The target is the START-like domain-containing protein from Candidatus Karelsulcia muelleri.

Target sequence: MRKKKKISFLMNSSTELLYYYITAPVKLSEWFADNVISIGNRYIFTWYNYDETCFLIKKKPYQYVRYKWEQDVDNKYYFEFFIKKNNLTKNVYLKITDFAIKTEIKKSKMWWKNRIKKLKNITKV

Starting minibinder sequence: MSEAERRRRGKRLLLRLLRALEEGDDAVLSEVLAEARLDPDDPAYNFAARAVEDLYKGGGPPSEDERDSVLYPVRRYLRRVFGWEP

Predicted structure:
Amino acid sequence: MRKKKKISFLMNSSTELLYYYITAPVKLSEWFADNVISIGNRYIFTWYNYDETCFLIKKKPYQYVRYKWEQDVDNKYYFEFFIKKNNLTKNVYLKITDFAIKTEIKKSKMWWKNRIKKLKNITKV
Amino acid sequence: MSEAERRRRGKRLLLRLLRALEEGDDAVLSEVLAEARLDPDDPAYNFAARAVEDLYKGGGPPSEDERDSVLYPVRRYLRRVFGWEP
Repeated sequence: MRKKKKISFLMNSSTELLYYYITAPVKLSEWFADNVISIGNRYIFTWYNYDETCFLIKKKPYQYVRYKWEQDVDNKYYFEFFIKKNNLTKNVYLKITDFAIKTEIKKSKMWWKNRIKKLKNITKV
Repeated sequence: MSEAERRRRGKRLLLRLLRALEEGDDAVLSEVLAEARLDPDDPAYNFAARAVEDLYKGGGPPSEDERDSVLYPVRRYLRRVFGWEP
């Protein structure tokens, strides 16, 4: 049974640029996977030679996108990028929600940390 | 070789890769790469070869962060393709 987890990262980019990086296949290919293609809401993410199909199931421009792996279409699991801007400080945060079994939570968080480190490097102004 | 034996062989290679990544064992990683390159048409062997090649693309000993970046896709492949439960 997978448990929901959330990780929040302070980002150095605008909400508009960040939204592009979490939705456009060519931009996702720069940090999230080795290659990404899409037709409509159907995405194929590739790590090395391993392809995994994913569906964009919900979005709100400049705010969030929710994805669901094909293997999870009949269950409750998903992953989500949520962009939050603090109106007082103007800081932009990227909040990631996903699901992992208990023994994998730490490794999953470390993997996300490494992915976001790459994203921050390519989106820094 | 039967499909069942090929599947068992691929799982063994990926489990060996997983353990070498966790321990930071460069000698075993080199052995895994050498074996993986012997059958590049086998999906698990091809995956293992590409993962190890990526790990060493910078030319030096991989850091813990670099191993973790490769380790998670390896674990995912094991879970998704082989039904592996850690």

Every structure and every effect on binding described here is a computational prediction rather than a measurement.

## Mutant 1: R75Y + R76N

R75Y + R76N ranks lower than the starting design, which remains the baseline. Both arginines sit in binder helix 4, where R75 forms a salt bridge with target E104, and R76 pairs with target E52 while resting against W69. Y75 still hydrogen-bonds to E104, but the short, neutral N76 hardly reaches the target. Giving up these charge pairs probably hurts, though the two mutations cannot be judged separately.

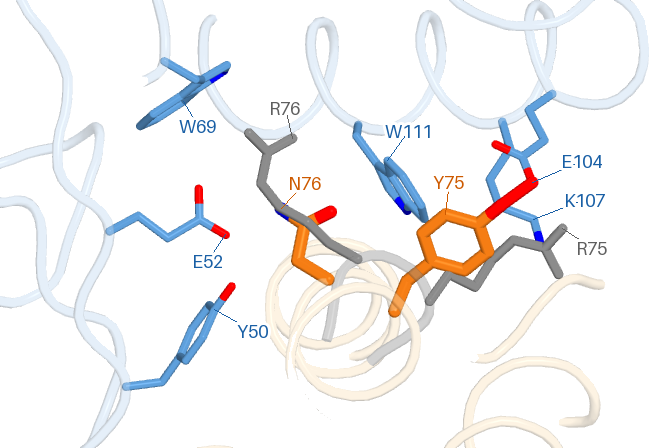
R75Y + R76N near target E52, W69, E104 and K107, with old side chains in gray, new ones in orange and target residues in blue. Only one of the repeated predictions is pictured each time, with dashes for its possible hydrogen bonds; the text goes by what most predictions agree on, which may be fewer bonds.

## Mutant 2: R50P + R75S

R50P + R75S gives a predicted gain and becomes the baseline. In helix 3, P50 keeps the arginine's contact with target Y48 but leaves N49. S75 trades the salt bridge with target E104 for a hydrogen bond and removes a positive charge beside target K107, which now pairs with binder E22. Relief of that repulsion is a plausible contribution, but either mutation could be responsible.

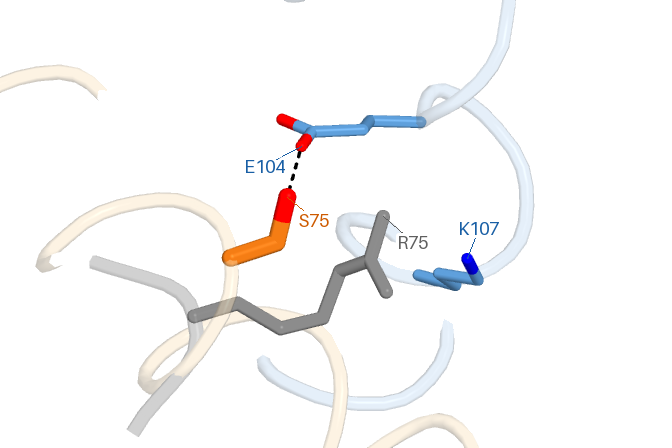
R75S beside target E104 and K107.

## Mutant 3: P50I + D54Y

P50I + D54Y is expected to reduce affinity, so neither mutation is kept. Within helix 3, I50 touches target N49 as well as Y48, and Y54 lies against target D34 and Y48. However, the hydrogen bond from binder D54 to Y48 is gone. The added bulk may be a poor exchange for a well-placed polar interaction.

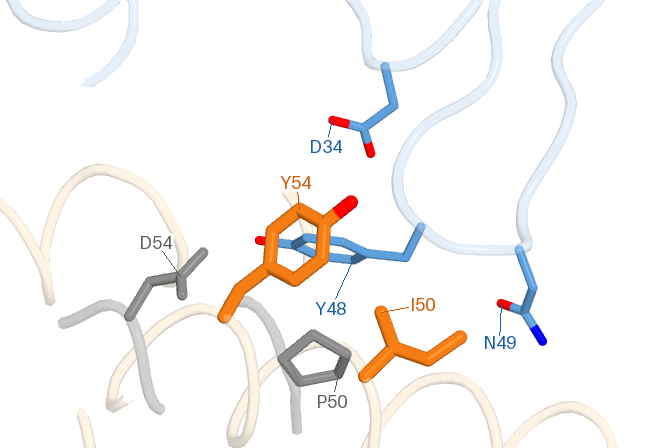
P50I + D54Y with target D34, Y48 and N49.

## Mutant 4: R79W + R80A

With R79W + R80A, the design ranks far lower than the baseline. Late in helix 4, R79 normally forms a salt bridge with target E104, while R80 pairs with target E52 and D72 and hydrogen-bonds to Q71. The tryptophan instead settles against target R2 and Q71, and the alanine is too short to do much. This acidic part of the target appears to favor long, positively charged partners.

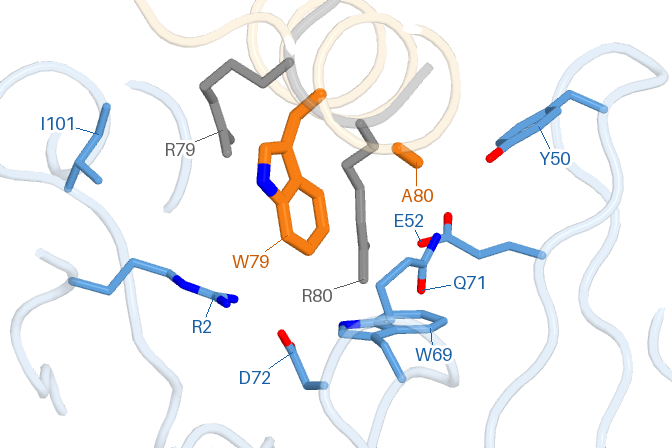
R79W + R80A among target R2, E52, Q71, D72 and I101.

## Mutant 5: P86A

P86A brings a predicted loss, and the proline stays. This is the binder's last residue, in a loop that rests on target I101. Alanine only grazes that isoleucine, which suggests that the proline ring supplies useful nonpolar contact even at the end of the chain.

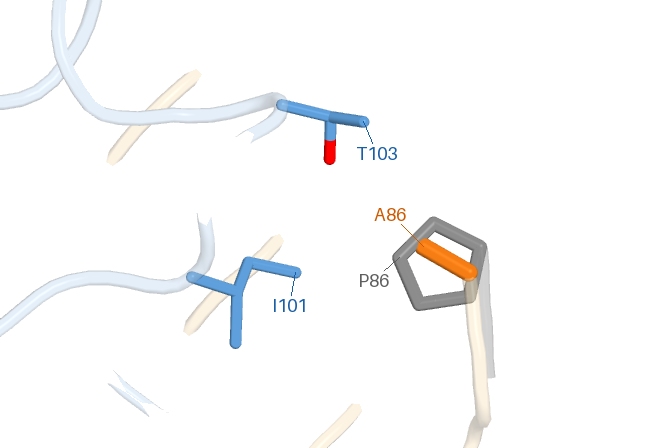
P86A next to target I101 and T103.

## Mutant 6: A4E + S69A

A4E + S69A leaves the ranking essentially unchanged and is not carried forward. Position 4, in helix 1, has no consistent contact with the target as either residue. In helix 4, A69 sits against target M110 just as the serine does, so the hydroxyl seems dispensable in this baseline.

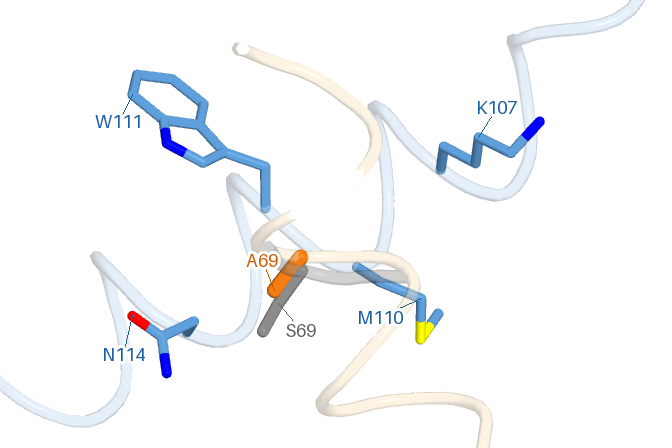
S69A with target K107, M110, W111 and N114.

## Mutant 7: D68Y + L71E

D68Y + L71E produces a large predicted loss. These helix 4 positions face a lysine-rich stretch of the target, where D68 forms a salt bridge with K106 and L71 leans on K107. Y68 still touches K106 but cannot pair with its charge, and E71 contacts K107 without forming a salt bridge. A likely reading is that the mutant sacrifices both a charge pair and a good nonpolar partner for the lysine's hydrocarbon stem.

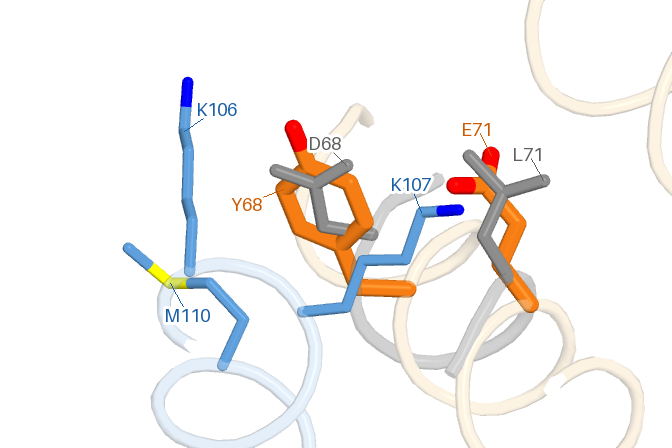
D68Y + L71E facing target K106, K107 and M110.

## Mutant 8: E64H + Y72Q

E64H + Y72Q ranks far below the baseline. Before the change, E64 in helix 4 pairs with target K106, and Y72 lies among target E104, K107, S108 and W111. The mutant cannot be placed reliably on the target, so its contacts are unknown. Loss of the broad aromatic surface at position 72 is a reasonable suspect, although the acid at 64 disappears too.

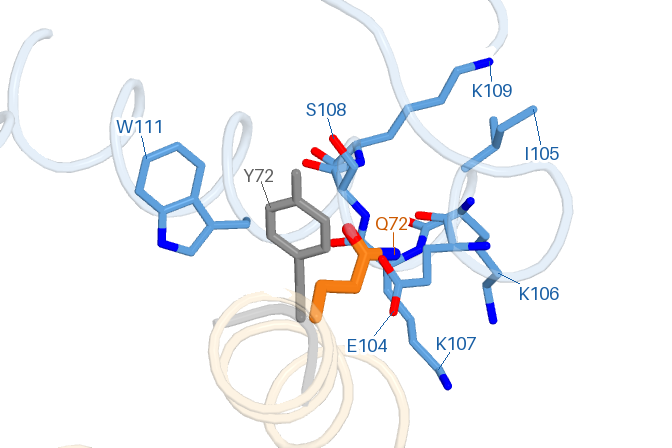
Y72Q, with the mutant laid onto the baseline's pose, near target E104, K107, S108 and W111.

## Mutant 9: D54G + R76K

D54G + R76K is expected to reduce affinity sharply. Glycine removes the hydrogen bond to target Y48 and may also loosen helix 3. K76 keeps the positive charge but loses the salt bridge with target E52, only brushing W69 and E104. Lysine is shorter than arginine and lacks its flat guanidinium group, so an apparently conservative swap need not preserve a contact.

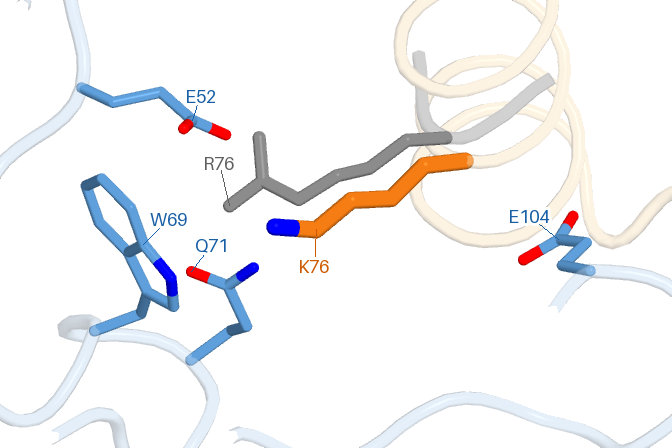
R76K with target E52, W69, Q71 and E104.

## Mutant 10: P73W

P73W ranks far higher and becomes the baseline, joining R50P and R75S. The proline, in the middle of helix 4, touches only target W111, whereas tryptophan reaches W47, Y48 and W111 together. Several salt bridges to target K106 and K107 drop out, so fuller packing against this aromatic cluster apparently outweighs them. Replacing a mid-helix proline may also steady the helix by restoring a backbone hydrogen-bond donor.

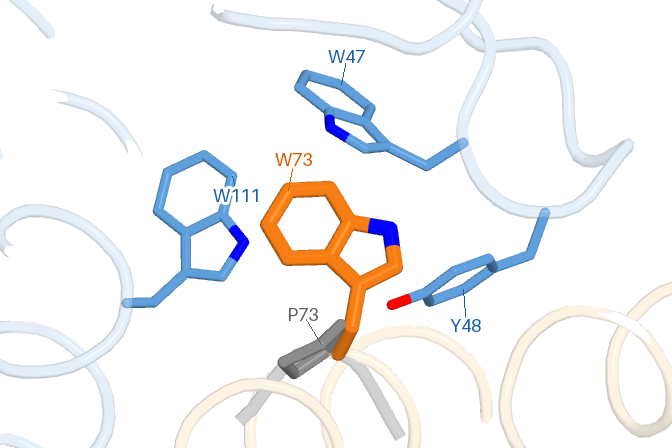
P73W against target W47, Y48 and W111.

## Mutant 11: P50A

P50A comes out as a predicted loss, so the baseline keeps its proline. Both residues contact target Y48, and the local packing offers no clear explanation. Elsewhere, binder N46 loses its backbone hydrogen bond to target N49 and binder D68 leaves target K107, which may reflect a small shift in how the binder sits.

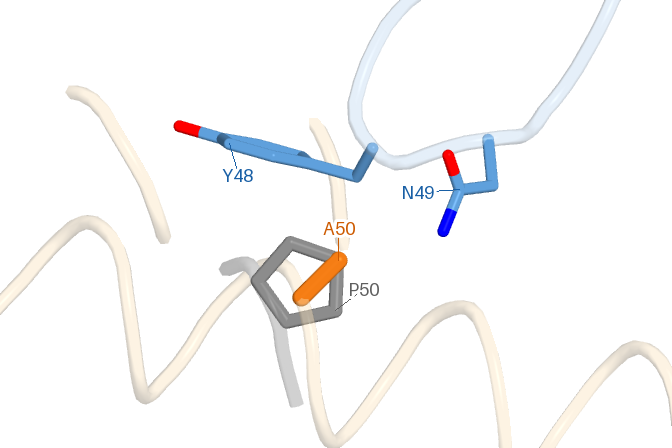
P50A beside target Y48 and N49.

## Mutant 12: V70Y + Y72D

For V70Y + Y72D, the predicted loss is large, and no dependable model of the complex emerges. In the baseline, V70 in helix 4 only skims target Y48, while Y72 is nestled against target E104, K107, S108 and W111. Aspartate would remove that ring and put a negative charge near E104. Together with mutant 8, this points to Y72 as an anchor, though each case includes a second mutation.

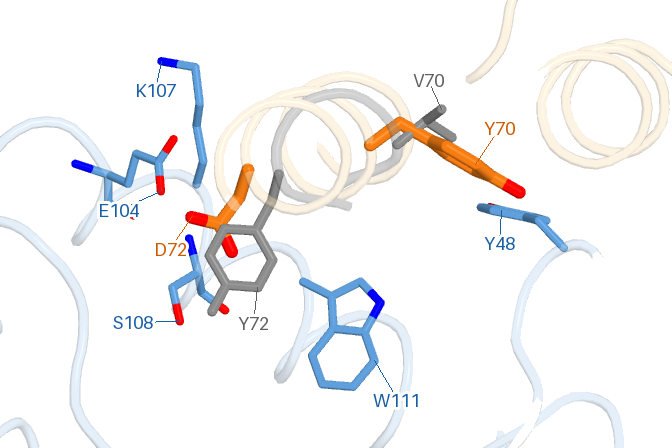
V70Y + Y72D, superimposed on the baseline's pose, with target Y48, E104, K107, S108 and W111.

## Mutant 13: D54N + E66F

D54N + E66F drops far down the ranking. Asparagine is about the size of aspartate, yet N54 loses the hydrogen bond to target Y48 and scarcely meets it. In helix 4, F66 gains a contact with target N114 where the glutamate had no regular partner. A charged carboxylate may be the better acceptor for the tyrosine hydroxyl, but the phenylalanine could carry its own cost.

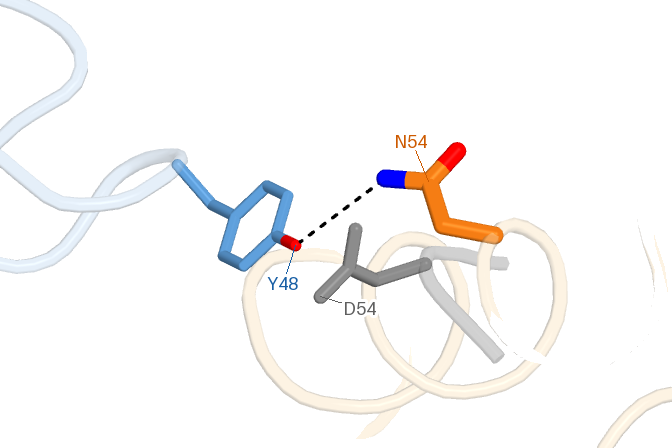
D54N next to target Y48.

## Mutant 14: W73M

W73M is expected to reduce affinity, and the baseline keeps its tryptophan. Methionine reaches the same target residues, W47, Y48 and W111, while binder N46 loses a hydrogen bond to target N49. In this background, with proline at binder position 50, the slimmer side chain may seat the binder less well.

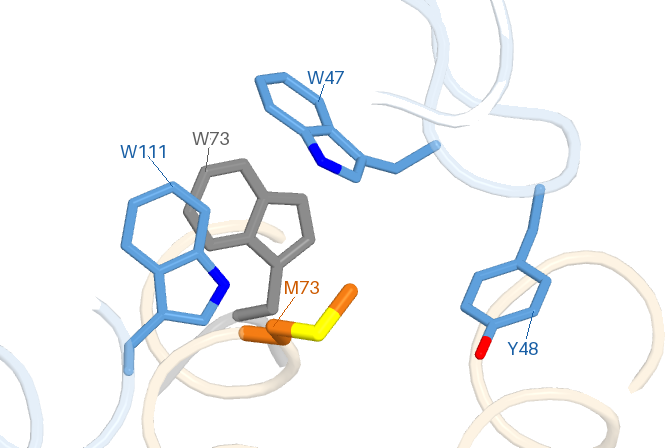
W73M among target W47, Y48 and W111.

## Mutant 15: N46T

N46T causes a large predicted loss. From helix 3, N46 hydrogen-bonds to target N49 through both backbone and side chain. Threonine retains the backbone bond and the packing but loses the side-chain bond. Since this is a lone mutation, it is good evidence that position 46 matters, probably through the reach and geometry of the asparagine amide.

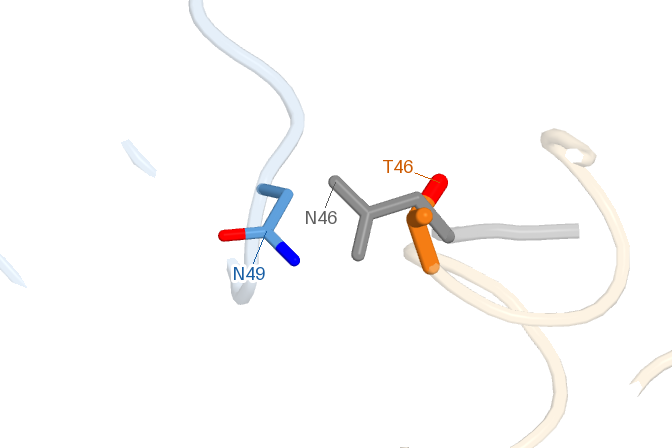
N46T beside target N49.

## Mutant 16: D54I + R76G

D54I + R76G ranks far lower, with a binding pose too uncertain to interpret. Isoleucine cannot reproduce the hydrogen bond from D54 to target Y48, and glycine has nothing to replace the contacts of R76 with target E52 and W69. The result agrees with every earlier mutant that alters either position, though none isolates them.

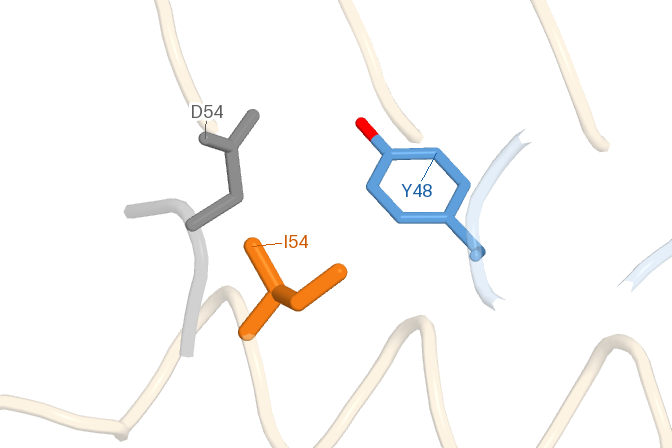
D54I near target Y48.

## Mutant 17: P50A + W73M

P50A + W73M is expected to enhance affinity and becomes the baseline, even though each mutation alone ranks lower in the same background. A50 still touches target Y48, and M73 still meets target W47, Y48 and W111. Binder R80 adds packing against target E52 and is no longer close to the positive charge of target R2, while backbone hydrogen bonds to target N49 and Q71 are lost.

These contacts do not clearly explain the reversal. Both positions touch Y48 from different helices, so the best residue at one may depend on what occupies the other.

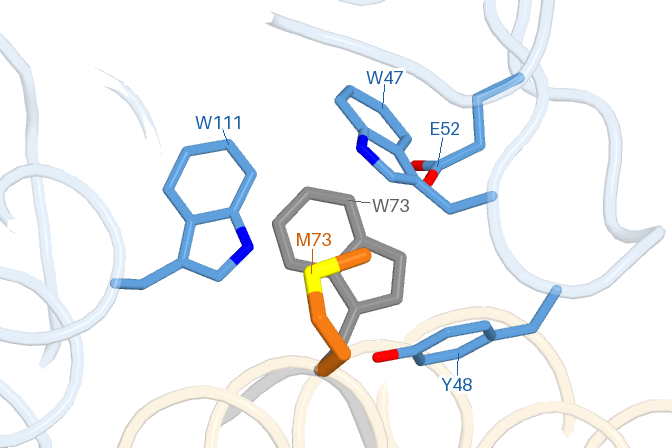
W73M with target W47, Y48, E52 and W111.

## The resulting design

Mutant 17 is the best design overall and ranks far higher than the start, from which it differs by R50A + P73M + R75S.

Final sequence: MSEAERRRRGKRLLLRLLRALEEGDDAVLSEVLAEARLDPDDPAYNFAAAAVEDLYKGGGPPSEDERDSVLYMVSRYLRRVFGWEP

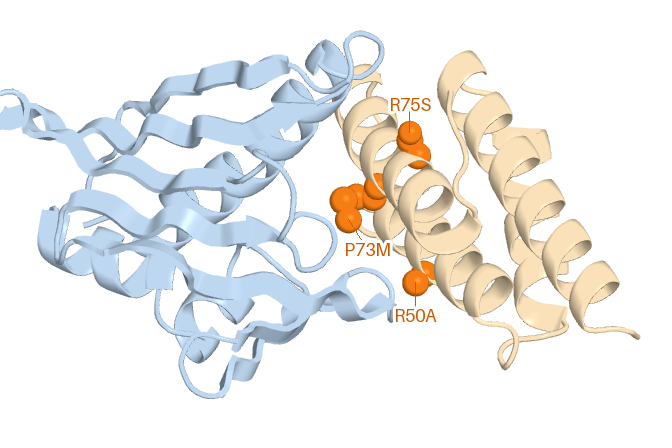
The whole final complex, with the target in pale blue, the binder in pale orange and the side chains of R50A + P73M + R75S as orange spheres.

## What this target wants

The predictions favor a sizeable hydrophobic side chain at binder position 73, spanning target W47, Y48 and W111. It is best chosen together with position 50: methionine with alanine ranks highest, followed by tryptophan with proline, and both mixed pairings rank lower. Next door, Y72 appears to anchor helix 4 against target K107, S108 and W111.

Around that core, the favored polar contacts are specific. Binder N46 hydrogen-bonds to target N49, binder D54 does the same with target Y48, and arginines at 76, 79 and 80 meet target E52 and E104. The higher-ranking designs also carry a small, neutral serine at 75, keep D68 and L71 beside target K107, and retain P86 against target I101.

The changes to avoid, by these predictions, are proline at 73, threonine at 46, alanine at 86, smaller polar residues at 72, and replacement of D54 or the arginines at 76, 79 and 80. The evidence is most direct for positions 46, 50, 73 and 86, which are tested alone, while the other preferences are inferred from paired mutations.